# Designing a nanobody against a DUF6475 domain-containing protein

Target, a DUF6475 domain-containing protein from Desulfovibrionaceae: MDWNNIAERDVFLKRFLGLCELFGVAADEFKTELYFRALSGFSAQEVVRGIDRAVTQCRFFPKPVELLELIQGCPEDIAEVEAGKVVEAVKRVGSWKSVVFDDAVTAAVVEQGFGGWVKLCSDMTARDEKWFRKDFCRLYVSFARQNVRVTGALAGQAAIANNAHCNKYLEPVALVGNAQKAQAIFAAGSKGQGTPIAMLAGNVSKKLAVEALDG

Starting nanobody, numbered sequentially rather than by an antibody scheme: QVQLVESGGGLVQAGGSLRLSCAASGRTFSSFDMAWFRQAPGKEREFVAAVDRDGRTHYADSVKGRFTISRDNAKNTVFLQMNSLKPEDTAVYYCAAQGIDPDNPDGYLQVYWGQGTQVTVSS

Computed backbone of the complex, before any changes:
Amino acid sequence: MDWNNIAERDVFLKRFLGLCELFGVAADEFKTELYFRALSGFSAQEVVRGIDRAVTQCRFFPKPVELLELIQGCPEDIAEVEAGKVVEAVKRVGSWKSVVFDDAVTAAVVEQGFGGWVKLCSDMTARDEKWFRKDFCRLYVSFARQNVRVTGALAGQAAIANNAHCNKYLEPVALVGNAQKAQAIFAAGSKGQGTPIAMLAGNVSKKLAVEALDG
Amino acid sequence: QVQLVESGGGLVQAGGSLRLSCAASGRTFSSFDMAWFRQAPGKEREFVAAVDRDGRTHYADSVKGRFTISRDNAKNTVFLQMNSLKPEDTAVYYCAAQGIDPDNPDGYLQVYWGQGTQVTVSS
């Protein structure tokens, strides 16, 4: 959200002042501006949804950090959901295709915390899932708090082979989670090079999205 | 368990064609992604082509346009049609299957390898 965008500002003010009235809290211009700045990294629609959730989920007027958690979720809770997405992607996608998660922190944990997509798939076993989830969640929370992000695709074996033999990158990528968010993360890292040719079969993306909403 | 047996390798002149076959036994073939890898003497095994369980294909750039991977789930067979062969295509070609055991759908990714078939392209 941009304070100088009148449409976005007016949408925020209407919802925020309504929230203040609901909780019996006085709204002054300074407090309102600080809340707007704290939430400015999100779209007006995301912020409105977070404020609407506060109506039903908060017992007291939410602090800025509590609104951020209602928009984004608590990092510890998100980490559990994201760990589940990674495990399901290992099972359903495998190491030969490249993947794009709908969360850049998840991508960073896989790439920097577990040595990349191929190595993660190779190392994951039924015995190790419990330890993987524990380690993933610890790293996820740490990376989220330090703003560690990775964009683009996490390379599978096909992409690695292509990079070894030519300058062009053309391969299917599997989008995991919300397709629009995953596509945006892919585009942000690709610099317009390569084209996503294929999506994960819809069942994995729909299943993971439904499970995230239910959790 | 999945057992993979490659066939169709041999000696061929540059510019020629070969068709490799990989017969799978044991498990439901349709549950696996299938691939061909190759290994030339003194080199690491490298990815060639794959066809996933949904029929989507992808290729190493070095073979794109010359090689075609396909699968026949009714016959539990994957094929690699190799056209316009070059001496640098000389290698042992391995069939691979990757996926979850269909009898244990909550299990983890398994990879199965064939014994390999030699392809030699003479100049």

All structures and binding effects here are computed, and none is measured.

## CDR2 and the neighbouring loops

Is the nanobody with Asp52Leu and Asp54Gly predicted to have enhanced, reduced or unchanged affinity?

Result: Reduced, so the starting design remains the incumbent, the best so far. In CDR2, Asp52 forms a salt bridge with target Lys97, while Asp54 has no steady contact. The variant cannot be placed reliably, plausibly because leucine offers the lysine no counter-charge.

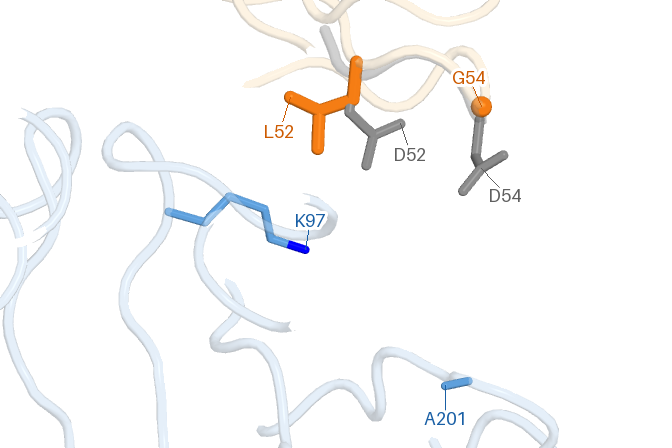
Asp52Leu and Asp54Gly with target Lys97 and Ala201, showing old side chains in gray, new ones in orange and target residues in blue. In every panel, a dashed line is a polar contact in that particular model; a bond that most other predictions lack is treated as absent in the text.

Does His58Phe with Asp106Gly make a stronger, weaker or unchanged predicted binder?

Result: Much stronger, and both mutations carry forward. In CDR2, His58 rests against target Lys97 and Pro172; phenylalanine keeps these and adds Trp96, Ala158 and Glu171. CDR3 position 106 only grazes the target either way. The nonpolar ring probably suits this patch better, though the mutations are not tested separately.

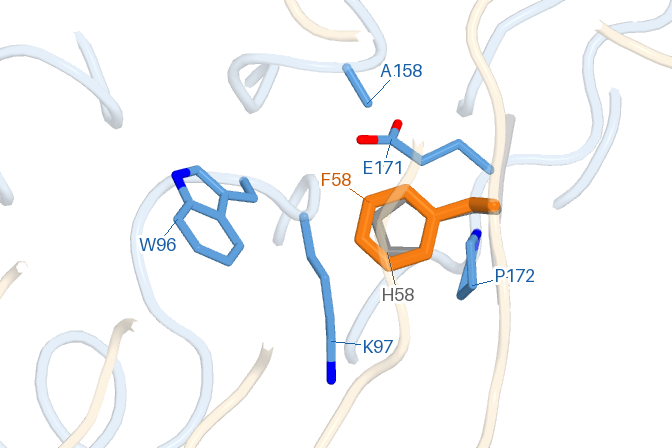
His58Phe with target Trp96, Lys97, Ala158, Glu171 and Pro172.

What is the predicted binding outcome of Ala35Phe with Tyr59His?

Result: A large reduction, with no dependable pose. The incumbent's CDR1 Ala35 lies against target Trp96, where a bulky ring probably has no room. CDR2 Tyr59 hydrogen-bonds to target Asn162 through its backbone, which histidine could in principle also do.

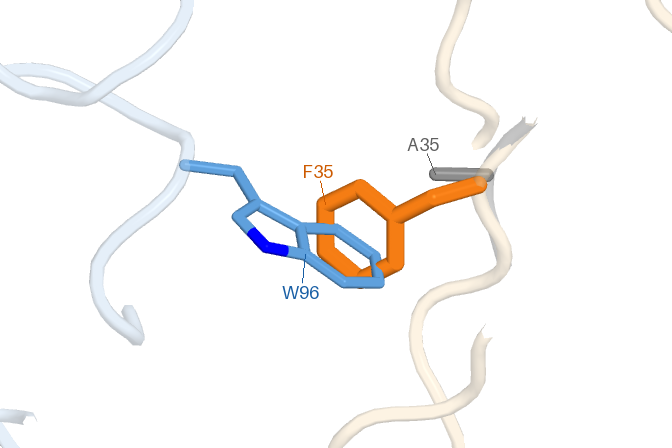
Ala35Phe, laid onto the earlier design's pose, with target Trp96.

Can a design with Ala35Gly, Gly106Arg and Gly107Ala out-bind the incumbent in the predictions?

Result: No, it roughly ties, and the incumbent stays. Gly35 loosens the contact with target Trp96, but the binder's Ala50 now meets that ring. In CDR3, Arg106 gains a backbone-to-backbone hydrogen bond with target Ala126, and position 107 shifts from grazing target Lys91 to grazing Thr125. Gains and losses may cancel.

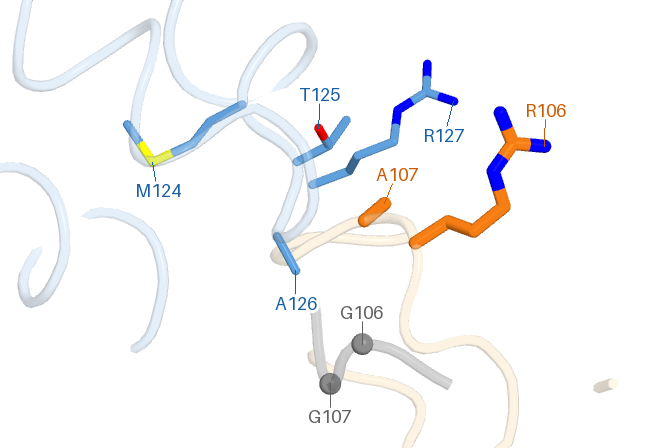
Gly106Arg and Gly107Ala with target Met124, Thr125, Ala126 and Arg127, the old binder laid onto the new pose.

Classify Arg53Gly with Phe58Leu as affinity-enhancing, affinity-reducing or neutral in the predictions.

Result: Affinity-reducing. Glycine gives up CDR2 Arg53's faint contact with target Lys91 and Arg92. Leu58 retains most of the phenylalanine's partners but no longer reaches target Trp96. Either loss could contribute.

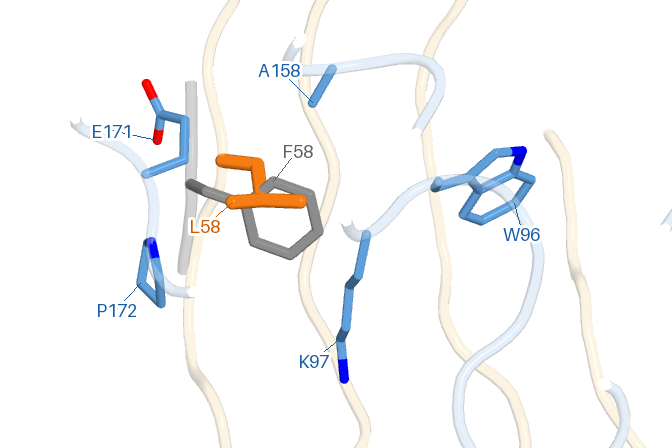
Phe58Leu with target Trp96, Lys97, Ala158, Glu171 and Pro172.

## CDR3 and the surface around target Trp96

Sort the design with Phe58Leu, Tyr108Phe and Leu109Ile: stronger predicted binder, weaker, or no change?

Result: Much weaker. Leu58 holds only target Ala158 and Pro172. In CDR3, Phe108 keeps the tyrosine's contacts and adds target Val87 and Val90, but Ile109 exchanges target Val90 and Gly94 for Lys91. The binder's Gln98 also loses its hydrogen bonds to target Ser95, gaining one to Val93. Isoleucine's branching near the backbone may unsettle the loop.

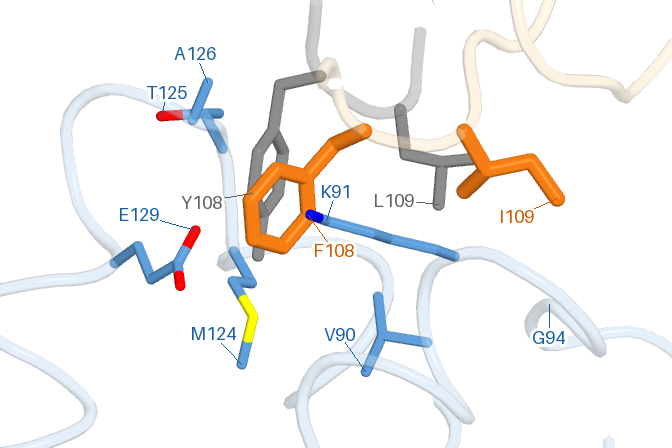
Tyr108Phe and Leu109Ile with target Val90, Lys91, Gly94, Met124, Thr125, Ala126 and Glu129.

How is binding predicted to respond to Asp52Thr with Phe58Leu?

Result: A reduction. Thr52 still touches target Lys97 but, being neutral, cannot form the salt bridge. Leu58 keeps target Trp96 this time and loses Pro172. Both replacements of Asp52 appear in poorer designs, suggesting that its charge matters.

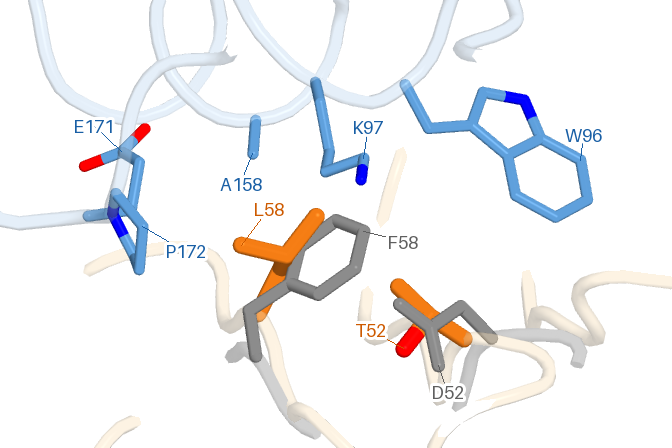
Phe58Leu and Asp52Thr with target Trp96, Lys97, Ala158, Glu171 and Pro172.

Is the variant with Arg53Asp and Gln98Met expected to out-bind the incumbent?

Result: No, it falls far short, and its position on the target is uncertain. CDR3 Gln98 lies against target Gly94 and Trp96 and hydrogen-bonds to Ser95. Methionine is similar in length but lacks the amide, a likely cost. The charge reversal at binder position 53, near target Lys91 and Arg92, may also contribute.

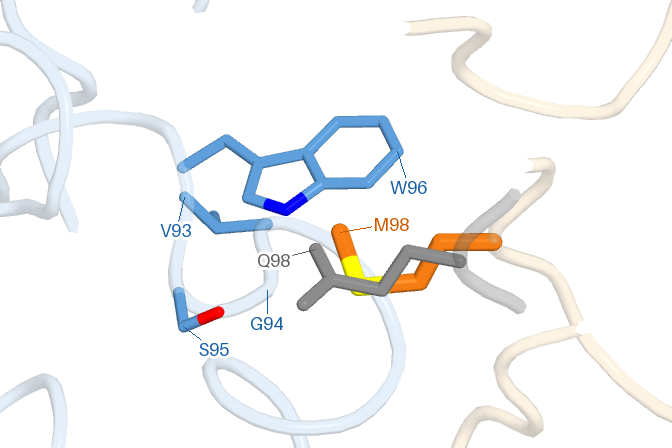
Gln98Met with target Val93, Gly94, Ser95 and Trp96.

Do Ala35Trp, Arg53Asn and Arg56Leu together enhance predicted affinity, reduce it or leave it alone?

Result: They reduce it sharply, leaving no reliable pose. In CDR2, Arg53 has only faint contacts to lose, and replacing Arg56 removes a like charge near target Lys97, which might be expected to help. The likelier problem is again a large ring at binder position 35 crowding target Trp96.

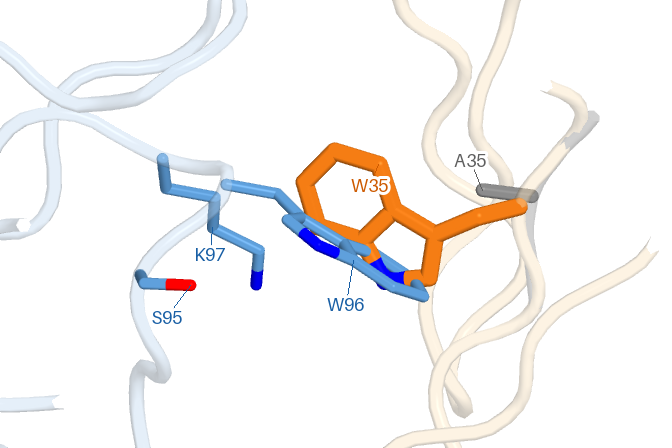
Ala35Trp, laid onto the earlier design's pose, with target Ser95, Trp96 and Lys97.

Where does the design with Phe29Ile, Ile100Val and Tyr108Gln belong: stronger predicted binder, weaker, or no change?

Result: Stronger, and all three mutations carry forward. CDR1 position 29 has no steady contact either way, and CDR3 Val100 keeps the isoleucine's contact with target Lys91. Tyr108 spreads across target Lys91, Met124, Thr125, Ala126 and Glu129; glutamine instead hydrogen-bonds to the backbone of Met124 and Arg127. The backbones of binder Gly106 and Gly107 also gain hydrogen bonds to target Lys91. An amide seems well suited to the exposed backbone where this target helix ends.

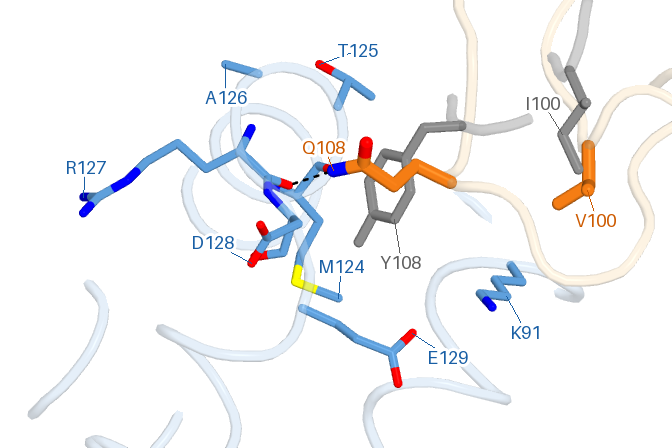
Tyr108Gln and Ile100Val with target Lys91 and the stretch from Met124 to Glu129.

What is the computed binding outcome of the nanobody mutations Ala50Trp, Ala96Trp and Val111Thr?

Result: A large reduction, with no convincing pose. The incumbent's CDR2 Ala50 brushes target Trp96, and its CDR3 Ala96 sits against the same ring. Val111, also in CDR3, only grazes target Thr125. The added tryptophans probably fill the space that the target's own tryptophan needs.

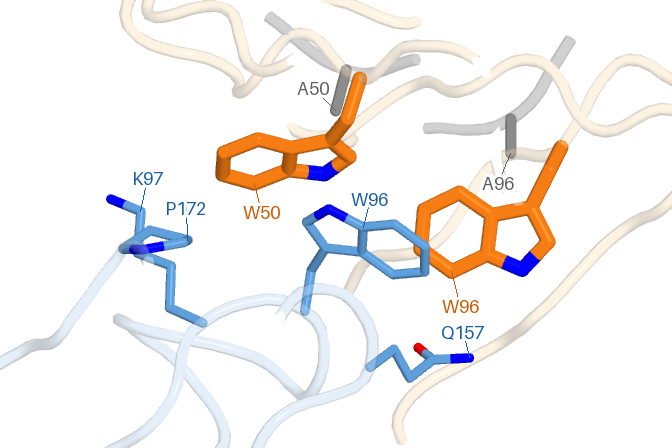
Ala50Trp and Ala96Trp with target Trp96, Lys97, Gln157 and Pro172.

## CDR1 and the flanking contacts

Can Asp33His, Phe58Leu and Tyr59Ser together beat the incumbent's predicted binding?

Result: No, they about match it, and the incumbent stays. In CDR1, His33 keeps the aspartate's contact with target Trp96 and adds hydrogen bonds to the backbone of target Arg92 and Val93. Leu58 retains only target Ala158, while Ser59 preserves the backbone bond to target Asn162. The histidine's gains may offset the leucine's losses.

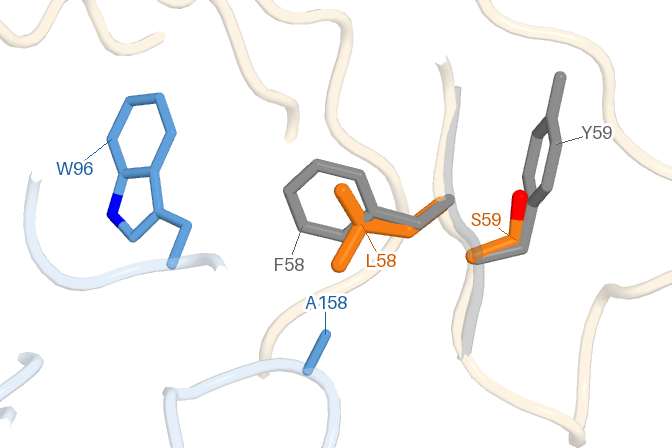
Phe58Leu and Tyr59Ser with target Trp96 and Ala158, the old binder laid onto the new pose.

Is Asp33Thr with Gly107Ser predicted to be affinity-enhancing, affinity-reducing or neutral?

Result: Strongly affinity-reducing, with no trustworthy placement. The incumbent's Asp33 touches target Trp96, and its Gly107 backbone bonds to target Lys91. Branched threonine may fit poorly, or serine may restrict the loop. Since histidine at 33 and alanine at 107 each appear in a tied design, the contacts do not settle the cause.

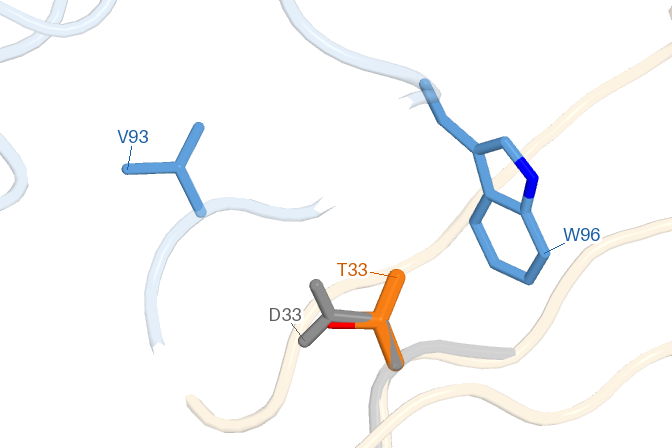
Asp33Thr, laid onto the earlier design's pose, with target Val93 and Trp96.

Do Arg56Tyr and Leu109Phe give a stronger, weaker or unchanged binder in the predictions?

Result: Stronger, and both carry forward. Arg56 only brushes target Met199, whereas tyrosine rests against target Pro172. Phe109 keeps the leucine's contacts with target Val90 and Thr125 and adds Lys91, Gly94 and Cys121, apparently filling the space between two helices more fully. The binder's Arg53 gains a hydrogen bond to the target Lys91 backbone, although Tyr59 loses its bond to target Asn162.

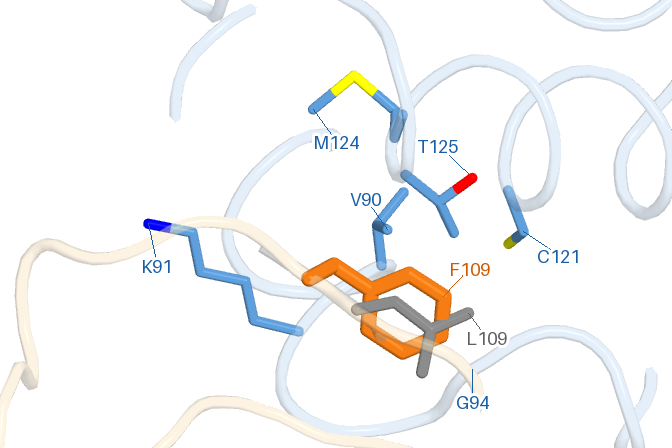
Leu109Phe with target Val90, Lys91, Gly94, Cys121, Met124 and Thr125.

What happens to predicted binding with Phe58Val and Gln108Glu?

Result: A large reduction, so the incumbent stays. The smaller Val58 loses target Trp96 and Pro172. Gln108 hydrogen-bonds to the target backbone at Met124, Thr125 and Arg127, while Glu108 makes no steady contact. Glutamate has glutamine's shape but cannot donate hydrogen bonds to backbone carbonyls, which probably explains that lost contact.

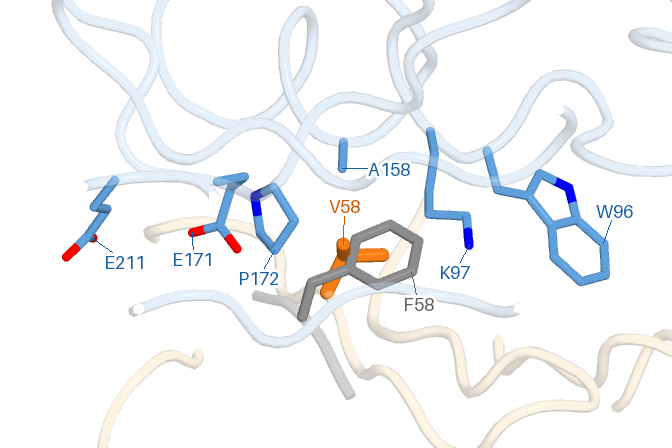
Phe58Val with target Trp96, Lys97, Ala158, Glu171, Pro172 and Glu211.

## The whole interface

The best design carries Phe29Ile, Arg56Tyr, His58Phe, Ile100Val, Asp106Gly, Tyr108Gln and Leu109Phe. Its modelled interface is confident, and it is predicted to bind far better than the starting nanobody.

Final sequence: QVQLVESGGGLVQAGGSLRLSCAASGRTISSFDMAWFRQAPGKEREFVAAVDRDGYTFYADSVKGRFTISRDNAKNTVFLQMNSLKPEDTAVYYCAAQGVDPDNPGGQFQVYWGQGTQVTVSS

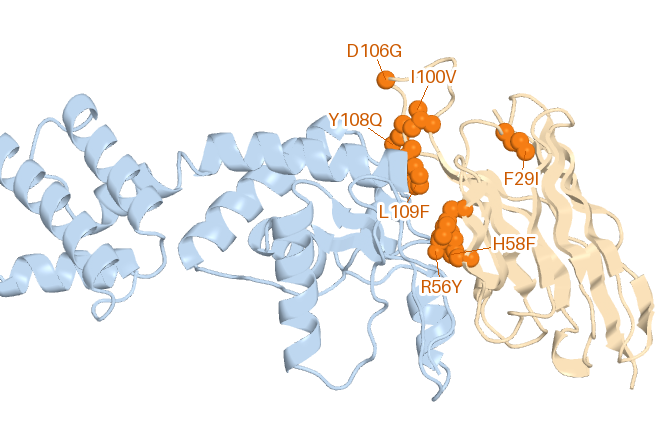
The final complex, with the target in pale blue, the binder in pale orange and side chains that differ from the start as orange spheres.

Because mutations arrive in groups, each positional preference is an inference. The predictions favor leaving room for target Trp96, with small side chains at binder positions 35, 50 and 96 and framework Phe37 alongside. They favor aromatic rings on the flanks: binder Phe58 across target Trp96, Lys97, Ala158 and Pro172, Tyr56 against Pro172, and Phe109 between the target helices bearing Val90 and Cys121.

Among polar contacts, they favor an acid at binder position 52 for target Lys97, and glutamines at 98 and 108 for the target backbone around Ser95 and Met124 to Arg127. Binder Arg53 and Gly107, which bond to target Lys91, also look worth keeping.

The changes to avoid are large rings in the space for target Trp96, a neutral residue at binder position 52, smaller aliphatic residues at 58 without compensating contacts, and methionine at 98 or glutamate at 108, which cannot donate the glutamines' hydrogen bonds.